# Reading the interface between a minibinder and a Sphingomonadales peptidase

The target, a Sphingomonadales peptidase or one domain of it: MTIAIDWPLDANRIRRGMLNHTFGMVRRNSDGSRRPHQGWDFEAKPGTPCYAVADGQVVAVRNAGAYGLQVVIRFLFDFDDDGDADPLFAFYAHLSRADVKTGDHVERGQKIGETGNSGNARGMRGADQHLHFELRTVPIAGRGLGNRYSPMAIFRHCPLDAPAERLAA

The starting 69-residue minibinder: MREWAINQLKNSKNKKAALATVFDALMSTGDPKIKKIKDKFLAKPKKSKEELKELKKELIKEIKKIFGQ

Predicted starting complex, target first:
């Protein structure tokens, strides 16, 4: 079973075009030690529409903690194109609004909400305003880099310079 | 990073996803060999099991070199 993927925003660029806003042990604490970033930050002014990356089902809408307002969409993806699709969970955070509820079915490209500054993004301004996006293998992932793949696994391109544009269904 | 990356490549359920994940995590190193291996990975959308195995071996070798012993 093959699932088509599209980008979560109309224009998708890594926040400030910088690698420390991508997936990995790419950030640093004040003492110089490395710290995980669990997904990609896409630059976005609050109020930017965001969309389902694939056909799927909303499994959570929550507003809590460092992630703020968050939506989780379960979808199937066939990494090997062999008809054996795996469940994945698209995680959207720091939203200003969710246009969907837990249990809703969504189509790829359906508007599911709008970006914002909720949670620990409160007070961020200008080029630091973003959508935090994770690709998870479980609906609720823990600390660190576990239970996640990089968004590279489905998008196959990391848009550091020129924005990657949504194809629109 | 070394142990995590090798664990992803050896133990992940899906080799393609693991490769993409590790390439993303290692791009900040600036290592030109990592970039070359990534470019091979991205050049063709479908890869055989053998091709993925070879990419994994190349990547593990470079990870060990970059992060030392």
């Amino acid at each position: 079973m093959t699932i088509a993927i599209d980008w979560p925003l109309d224009a998708n660029r890594i926040r400030r075009g910088m690698l420390n806003h991508t997936f990995g042990m790419v950030r640093r604490n004040s003492d110089g030690s490395r710290r995980p970033h669990q997904g990609w930050d896409f630059e976005a002014k609050p109020g930017t529409p965001c969309y389902a990356v694939a056909d799927g089902q909303v499994v959570a809408v929550r507003n809590a903690g460092a992630y703020g307002l968050q939506v989780v969409i379960r979808f199937l993806f066939d990494f090997d194109d062999d008809g054996d699709a795996d469940p994945l969970f698209a995680f959207y955070a720091h939203l200003s609004r969710a246009d969907v509820k837990t249990g809703d079915h969504v189509e790829r490209g359906q508007k599911i909400g709008e970006t914002g500054n909720s949670g620990n993004a409160r007070g961020m301004r200008g080029a630091d305003q973003h959508l935090h996006f994770e690709l998870r293998t479980v609906p609720i992932a823990g600390r660190g880099l576990g239970n996640r793949y990089s968004p590279m696994a489905i998008f196959r391109h990391c848009p550091l310079d020129a924005p990657a544009e949504r194809l629109a269904a | 990073m070394r142990e995590w990356a090798i664990n992803q490549l050896k133990n992940s359920k899906n080799k393609k996803a693991a490769l993409a994940t590790v390439f993303d995590a290692l791009m900040s190193t600036g290592d030109p060999k990592i970039k070359k291996i990534k470019d091979k990975f991205l050049a063709k959308p479908k890869k055989s099991k053998e091709e993925l195995k070879e990419l994994k071996k190349e990547l593990i070798k470079e990870i060990k070199k970059i992060f030392g012993q």

The site consists mostly of target loops. The binder's helix 2 lies across target Phe23, Trp40, Phe79, Tyr149, Ser150, Met152 and Ala153. Helix 1 reaches target Phe23 and Leu145, while helix 3 meets target Arg156. All structures and binding effects here are computed, not measured, and may be mistaken.

Each variant is compared with the parent sequence, the best design up to that point. Changes are always in the binder.

## Variant 1

Ser12Ile/Lys13Trp/Ala25Phe is expected to reduce affinity. The variant has no reliable placement on the target, so its contacts are unknown. Tryptophan cannot keep Lys13's salt bridge to target Asp86, and the larger residues at 12 and 25 may crowd the surface. The parent sequence stays.

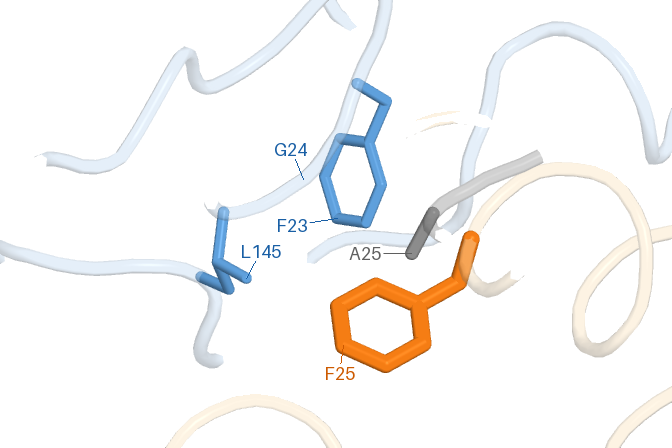
Ala25Phe, laid onto the parent's pose near target Phe23, Gly24 and Leu145, with the old side chain gray, the new one orange and target residues blue. Here and below, any dashes link polar atoms that lie close in one sampled model; the text goes by what most predictions agree on, which may be fewer bonds.

## Variant 2

With Met27Arg, predicted affinity rises sharply. In helix 2, methionine only grazed target Leu19. Arginine rests against target Leu19 and Cys158 and forms a salt bridge with Asp161. Its long stem and charged tip probably suit this nonpolar patch bordered by an acid. Binder Leu42 also gains contact with target Met152, although Lys13's salt bridge is lost. This becomes the parent sequence.

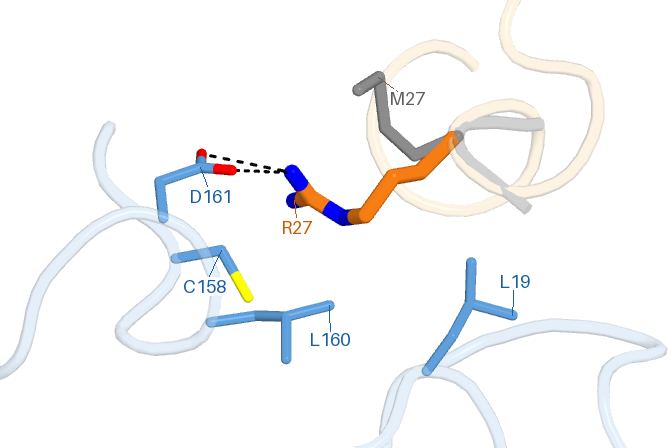
Met27Arg with target Leu19, Cys158, Leu160 and Asp161.

## Variant 3

Lys10Arg/Lys16Ala/Ser28Tyr is expected to enhance affinity. Tyr28, in helix 2, keeps serine's contact with target Leu19 and extends to Arg34, plausibly covering more surface with its ring. Ala16 gives up lysine's hydrogen bond to the target Phe79 backbone, and position 10 stays clear of the target. The changes share the credit, and all are carried forward.

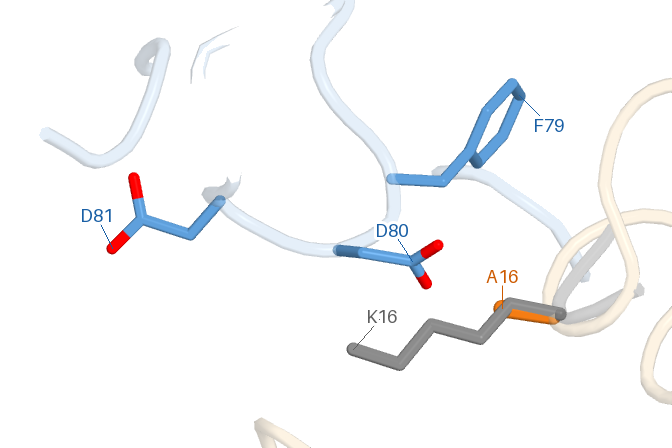
Lys16Ala near target Phe79, Asp80 and Asp81.

## Variant 4

Asn14Ala/Phe41Trp/Lys44Tyr brings a large fall in predicted affinity. Ala14 and Trp41 preserve the old contacts, but loop residue Tyr44 loses the backbone hydrogen bond to target Arg156, and binder Leu42 leaves target Met152. The added rings may displace the end of helix 3. Nothing is kept.

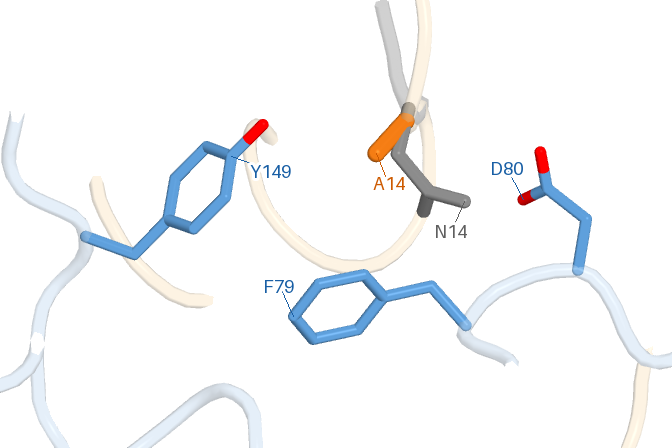
Asn14Ala beside target Phe79, Asp80 and Tyr149.

## Variant 5

Predicted affinity decreases with Ala20Val/Tyr28Pro/Leu42Lys. Val20 still meets target Met152 and Ala153, but Lys42 abandons leucine's contacts with target Met152 and Arg156, whose positive charge may repel it. Pro28 trades target Leu19 for Val26 and could distort helix 2. The parent sequence stands.

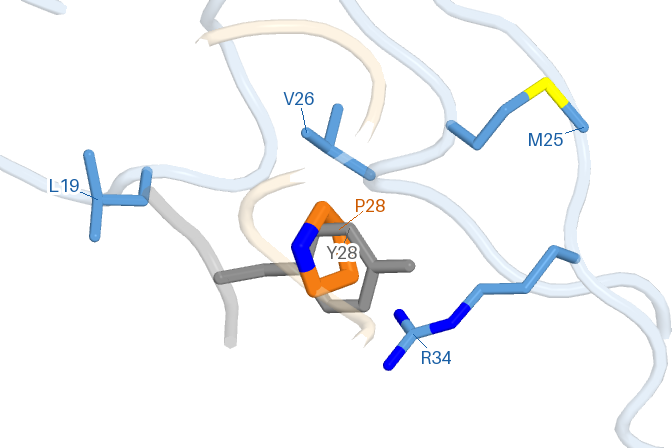
Tyr28Pro with target Leu19, Met25, Val26 and Arg34.

## Variant 6

Predicted affinity increases with Gln8Met/Asn14Ser/Lys56Gln. Where glutamine made no lasting contact, Met8 in helix 1 lies against target Tyr149, though binder Ser12 loses a hydrogen bond to that residue. Ser14 keeps the contact with target Phe79, and Gln56 is outside the interface. Methionine against an aromatic ring is a plausible explanation, but it is not tested alone. All the changes enter the parent sequence.

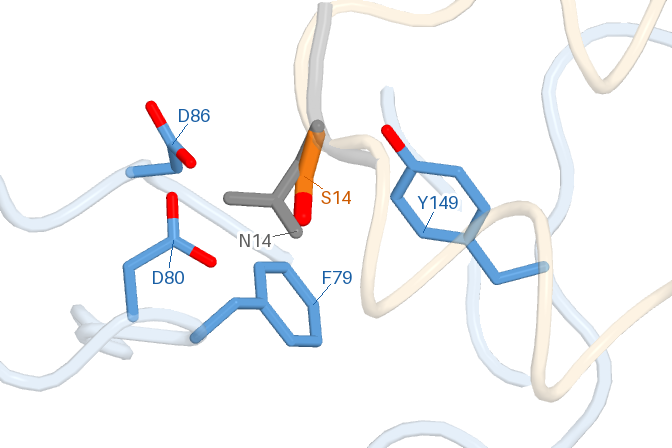
Asn14Ser near target Phe79, Asp80, Asp86 and Tyr149.

## Variant 7

Ile66Leu leaves predicted affinity about level. This conservative swap sits in helix 4, where neither side chain engages the target. It is not adopted.

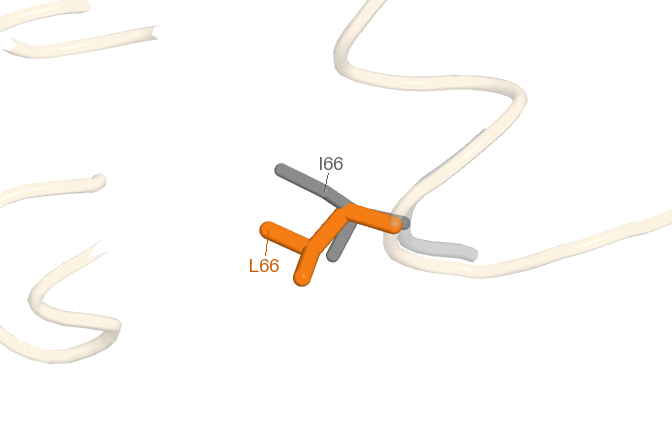
Ile66Leu, with no target residue close enough to draw.

## Variant 8

Asp24Glu/Leu42Phe/Leu52Ala is expected to reduce affinity. Glu24 retains hydrogen bonds to target Trp40 and Ser150 but exchanges Met152 for Phe23. Its extra length may shift helix 2, since binder Arg27 leaves target Cys158 and binder Tyr28 leaves target Leu19. Phe42 keeps leucine's partners, and position 52 was already peripheral. The changes are dropped.

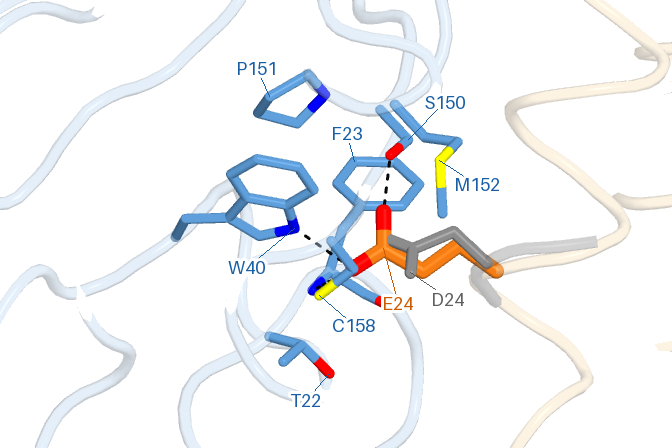
Asp24Glu among target Phe23, Trp40, Ser150 and Met152.

## Variant 9

For Ala18Ser/Asp24Ser/Leu52Phe, predicted affinity falls steeply. Ser24 hydrogen-bonds to target Ser150 but loses Trp40 and Met152, while positions 18 and 52 remain marginal. Serine is probably too short to bridge the partners that aspartate joins. The parent sequence is retained.

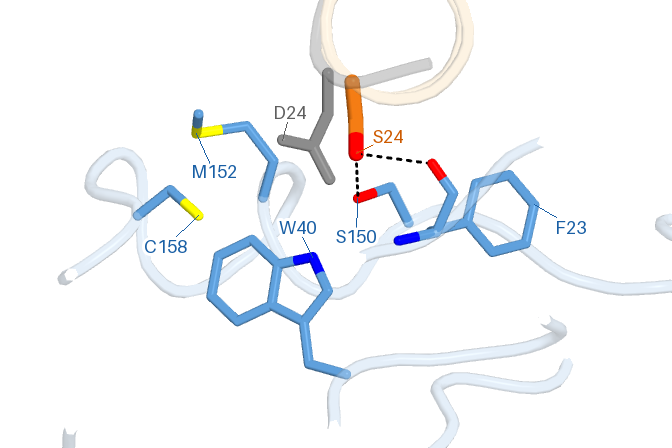
Asp24Ser with target Phe23, Trp40, Ser150 and Met152.

## Variant 10

Pro45Glu lowers predicted affinity. Both residues only brush target Arg156, yet binder Arg27 loses its salt bridge, and binder Tyr28 and Leu42 leave target Leu19 and Met152, respectively. Proline's rigidity may hold the loop after helix 3 in a shape that supports these contacts. Pro45 stays.

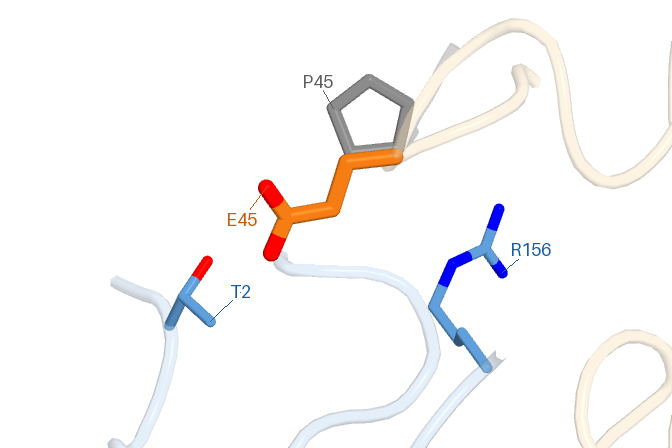
Pro45Glu near target Thr2 and Arg156.

## Variant 11

With Met8Tyr/Ala16His/Lys44Asp, predicted affinity decreases. Tyr8 adds a hydrogen bond to the target Arg148 backbone, and His16 adds one to target Arg156. Asp44 loses its backbone bond to that arginine, though binder Leu42 gains one. These contacts do not readily explain the decline, and the variant is set aside.

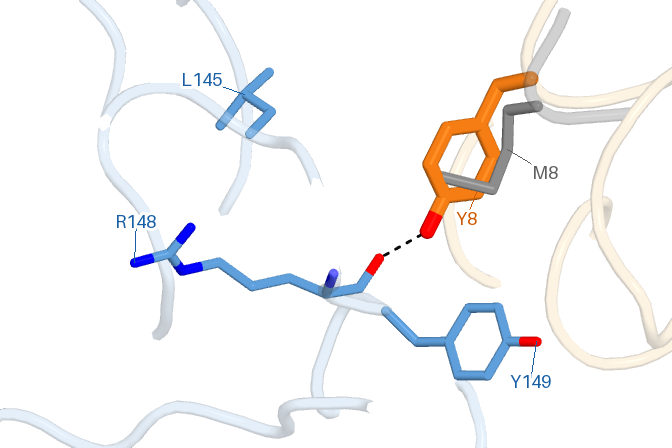
Met8Tyr beside target Leu145, Arg148 and Tyr149.

## Variant 12

Ala17Gly/Arg27Glu/Phe41Leu is expected to reduce affinity greatly. Glu27 keeps target Leu19 but loses Cys158 and the salt bridge to Asp161, which it would be expected to repel. Gly17 lacks the methyl group that met target Phe79 and Tyr149, and Leu41 largely withdraws from target Arg156. Each could contribute, and none is kept.

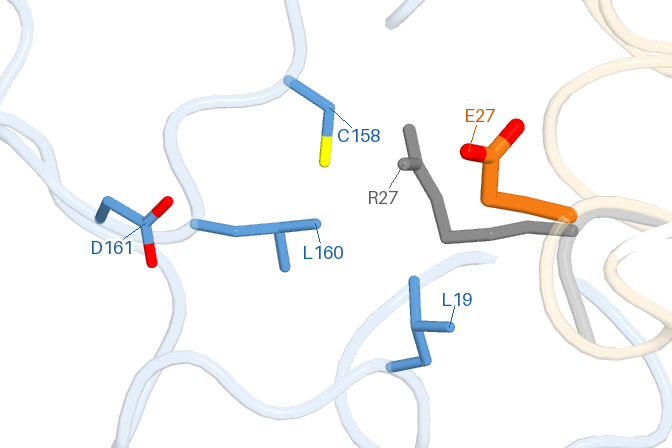
Arg27Glu with target Leu19, Cys158, Leu160 and Asp161.

## Variant 13

A large decrease in predicted affinity follows Ala17Thr/Lys38Phe/Leu42Val. Thr17 adds contact with target Ala153 and Phe38 settles against target Met152, but the shorter Val42 reaches neither Met152 nor Arg156. Binder Arg27's salt bridge and Phe41's backbone bond also disappear, suggesting that the new contacts unsettle the fit. The parent sequence remains.

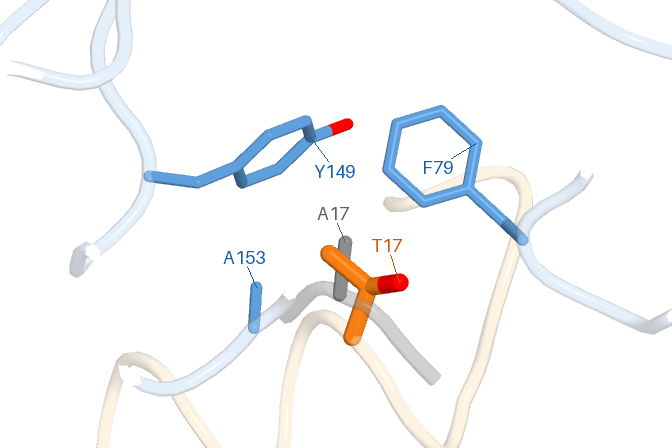
Ala17Thr near target Phe79, Tyr149 and Ala153.

## Variant 14

Predicted affinity falls with Ala20Val/Arg27Lys/Phe41Ile. Lys27 keeps a positive charge but hydrogen-bonds to target Thr22 and the Phe23 backbone, abandoning arginine's partners. Charge alone therefore seems insufficient. Ile41 keeps the backbone bond to target Arg156 without the ring's close contact. Val20 holds alanine's partners, but binder Asp24 loses its bond to target Trp40. The variant is discarded.

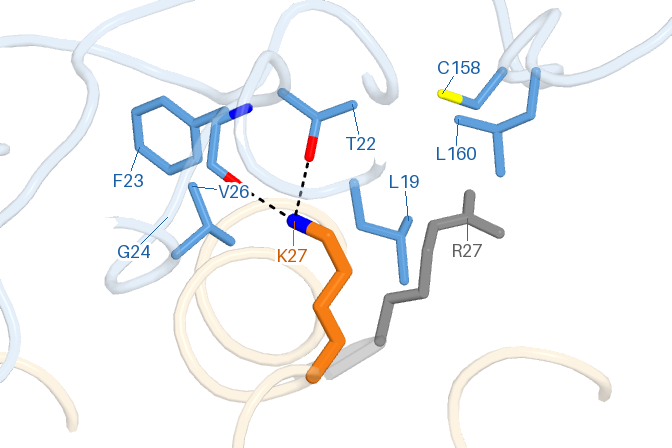
Arg27Lys among target Leu19, Thr22, Phe23 and Cys158.

## Variant 15

Ser14Ile/Ala17Gln/Thr21Ile is expected to reduce affinity substantially. No dependable binding arrangement emerges. In the parent sequence, these small residues fit against target Phe23, Phe79 and Tyr149, and Thr21 hydrogen-bonds to the target Ser150 backbone. Larger residues may overfill this space, and isoleucine has no hydroxyl to offer. None is carried forward.

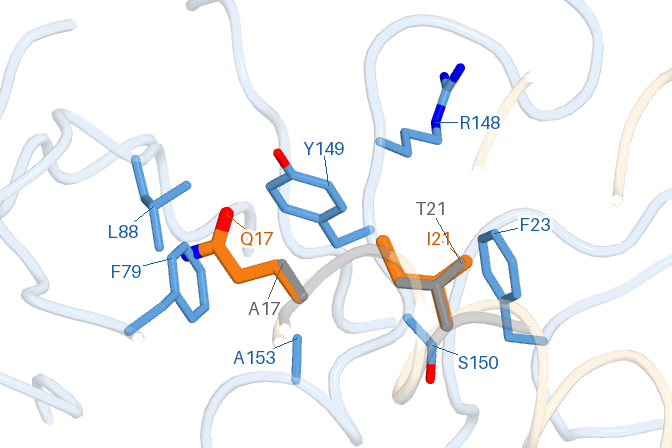
Thr21Ile and Ala17Gln, laid onto the parent's pose near target Phe23, Phe79, Tyr149 and Ser150.

## Variant 16

Predicted affinity hardly moves with Ala16Pro/Tyr28Phe/Leu42Phe. Pro16 sits closer to target Phe79 and Asp80, Phe28 keeps target Leu19 but loses Arg34, and Phe42 preserves leucine's contacts. Binder Phe41 detaches from target Arg156. Gains and losses may cancel, and the parent sequence is unchanged.

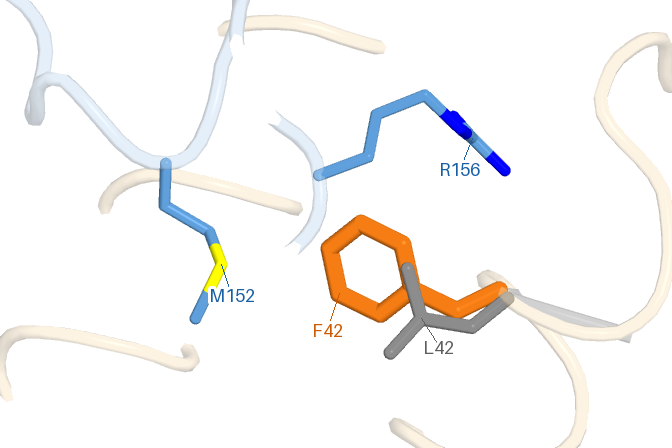
Leu42Phe with target Met152 and Arg156.

## Variant 17

Ala16Pro/Phe41Glu/Pro45Phe decreases predicted affinity. Despite its complementary charge, Glu41 loses phenylalanine's hold on target Arg156. Pro16 and Phe45 touch the target only lightly. As with Pro45Glu, binder Arg27 loses its salt bridge and Tyr28 leaves target Leu19, consistent with a structural role for Pro45. These changes are not retained.

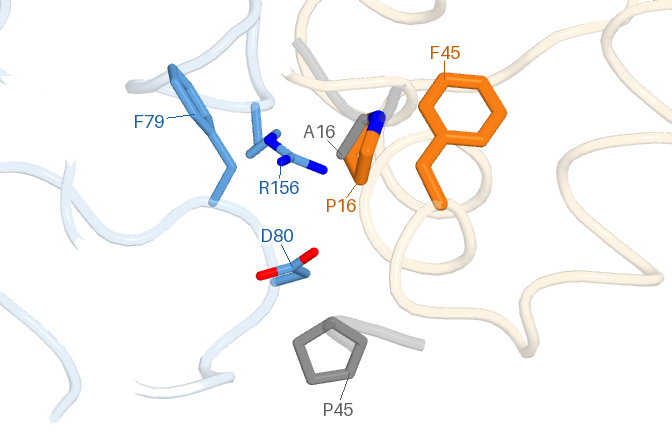
Ala16Pro and Pro45Phe with target Phe79, Asp80 and Arg156.

## Variant 18

Ser12Ala is expected to leave affinity essentially unchanged. Alanine fits against target Tyr149 more closely than serine does in this loop, but the added contact is apparently too small to matter. Ser12 stays.

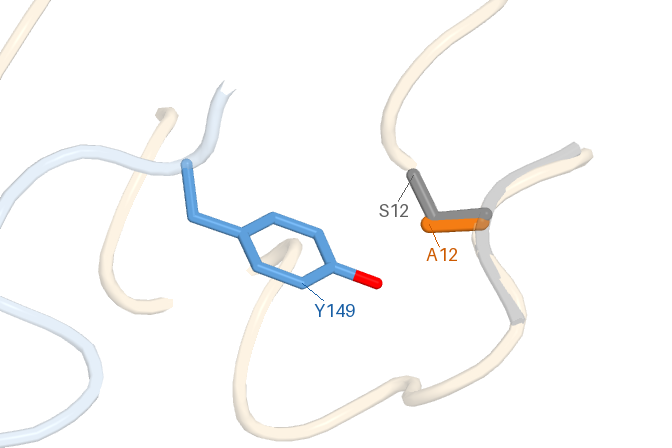
Ser12Ala beside target Tyr149.

## What this target wants from a binder

The best design is variant 6, with far higher predicted affinity than the start and a confidently modelled interface. It carries Gln8Met/Lys10Arg/Asn14Ser/Lys16Ala/Met27Arg/Ser28Tyr/Lys56Gln.

Its sequence: MREWAINMLRNSKSKAAALATVFDALRYTGDPKIKKIKDKFLAKPKKSKEELKELQKELIKEIKKIFGQ

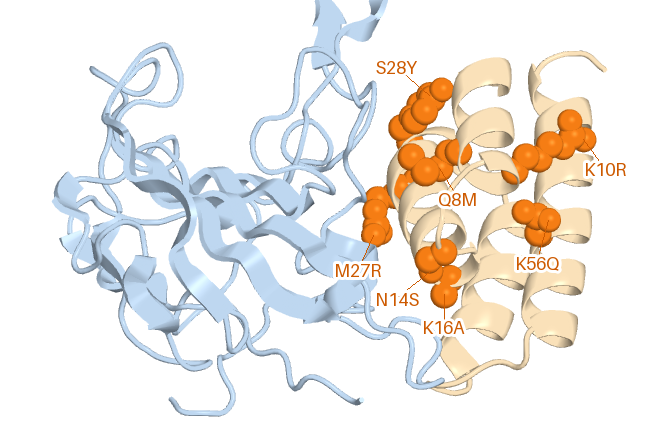
The final complex, with the target pale blue, the binder pale orange and side chains that differ from the start as orange spheres.

The predictions favor an interface centered on helix 2. The clearest evidence is for arginine at binder position 27, spanning target Leu19 and Cys158 to reach Asp161. They also favor small residues at 17 and 20, Thr21 against target Phe23, Tyr149 and Ser150, Asp24 bridging target Trp40 and Ser150, and an aromatic ring at 28 over target Leu19.

On one flank, binder Trp4 and Met8 cover the nonpolar surface of target Phe23, Leu145 and Tyr149. On the other, the predictions favor Phe41 and Lys44 at target Arg156, leucine or phenylalanine at 42 against target Met152, and proline at 45.

They disfavor losing that proline, putting lysine or glutamate at 27, resizing Asp24, enlarging Ala17 or Thr21, and placing short or charged residues at 42. Apart from the preferences for Arg27 over methionine and Pro45 over glutamate, this advice rests on modelled contacts and grouped changes, so it is less certain.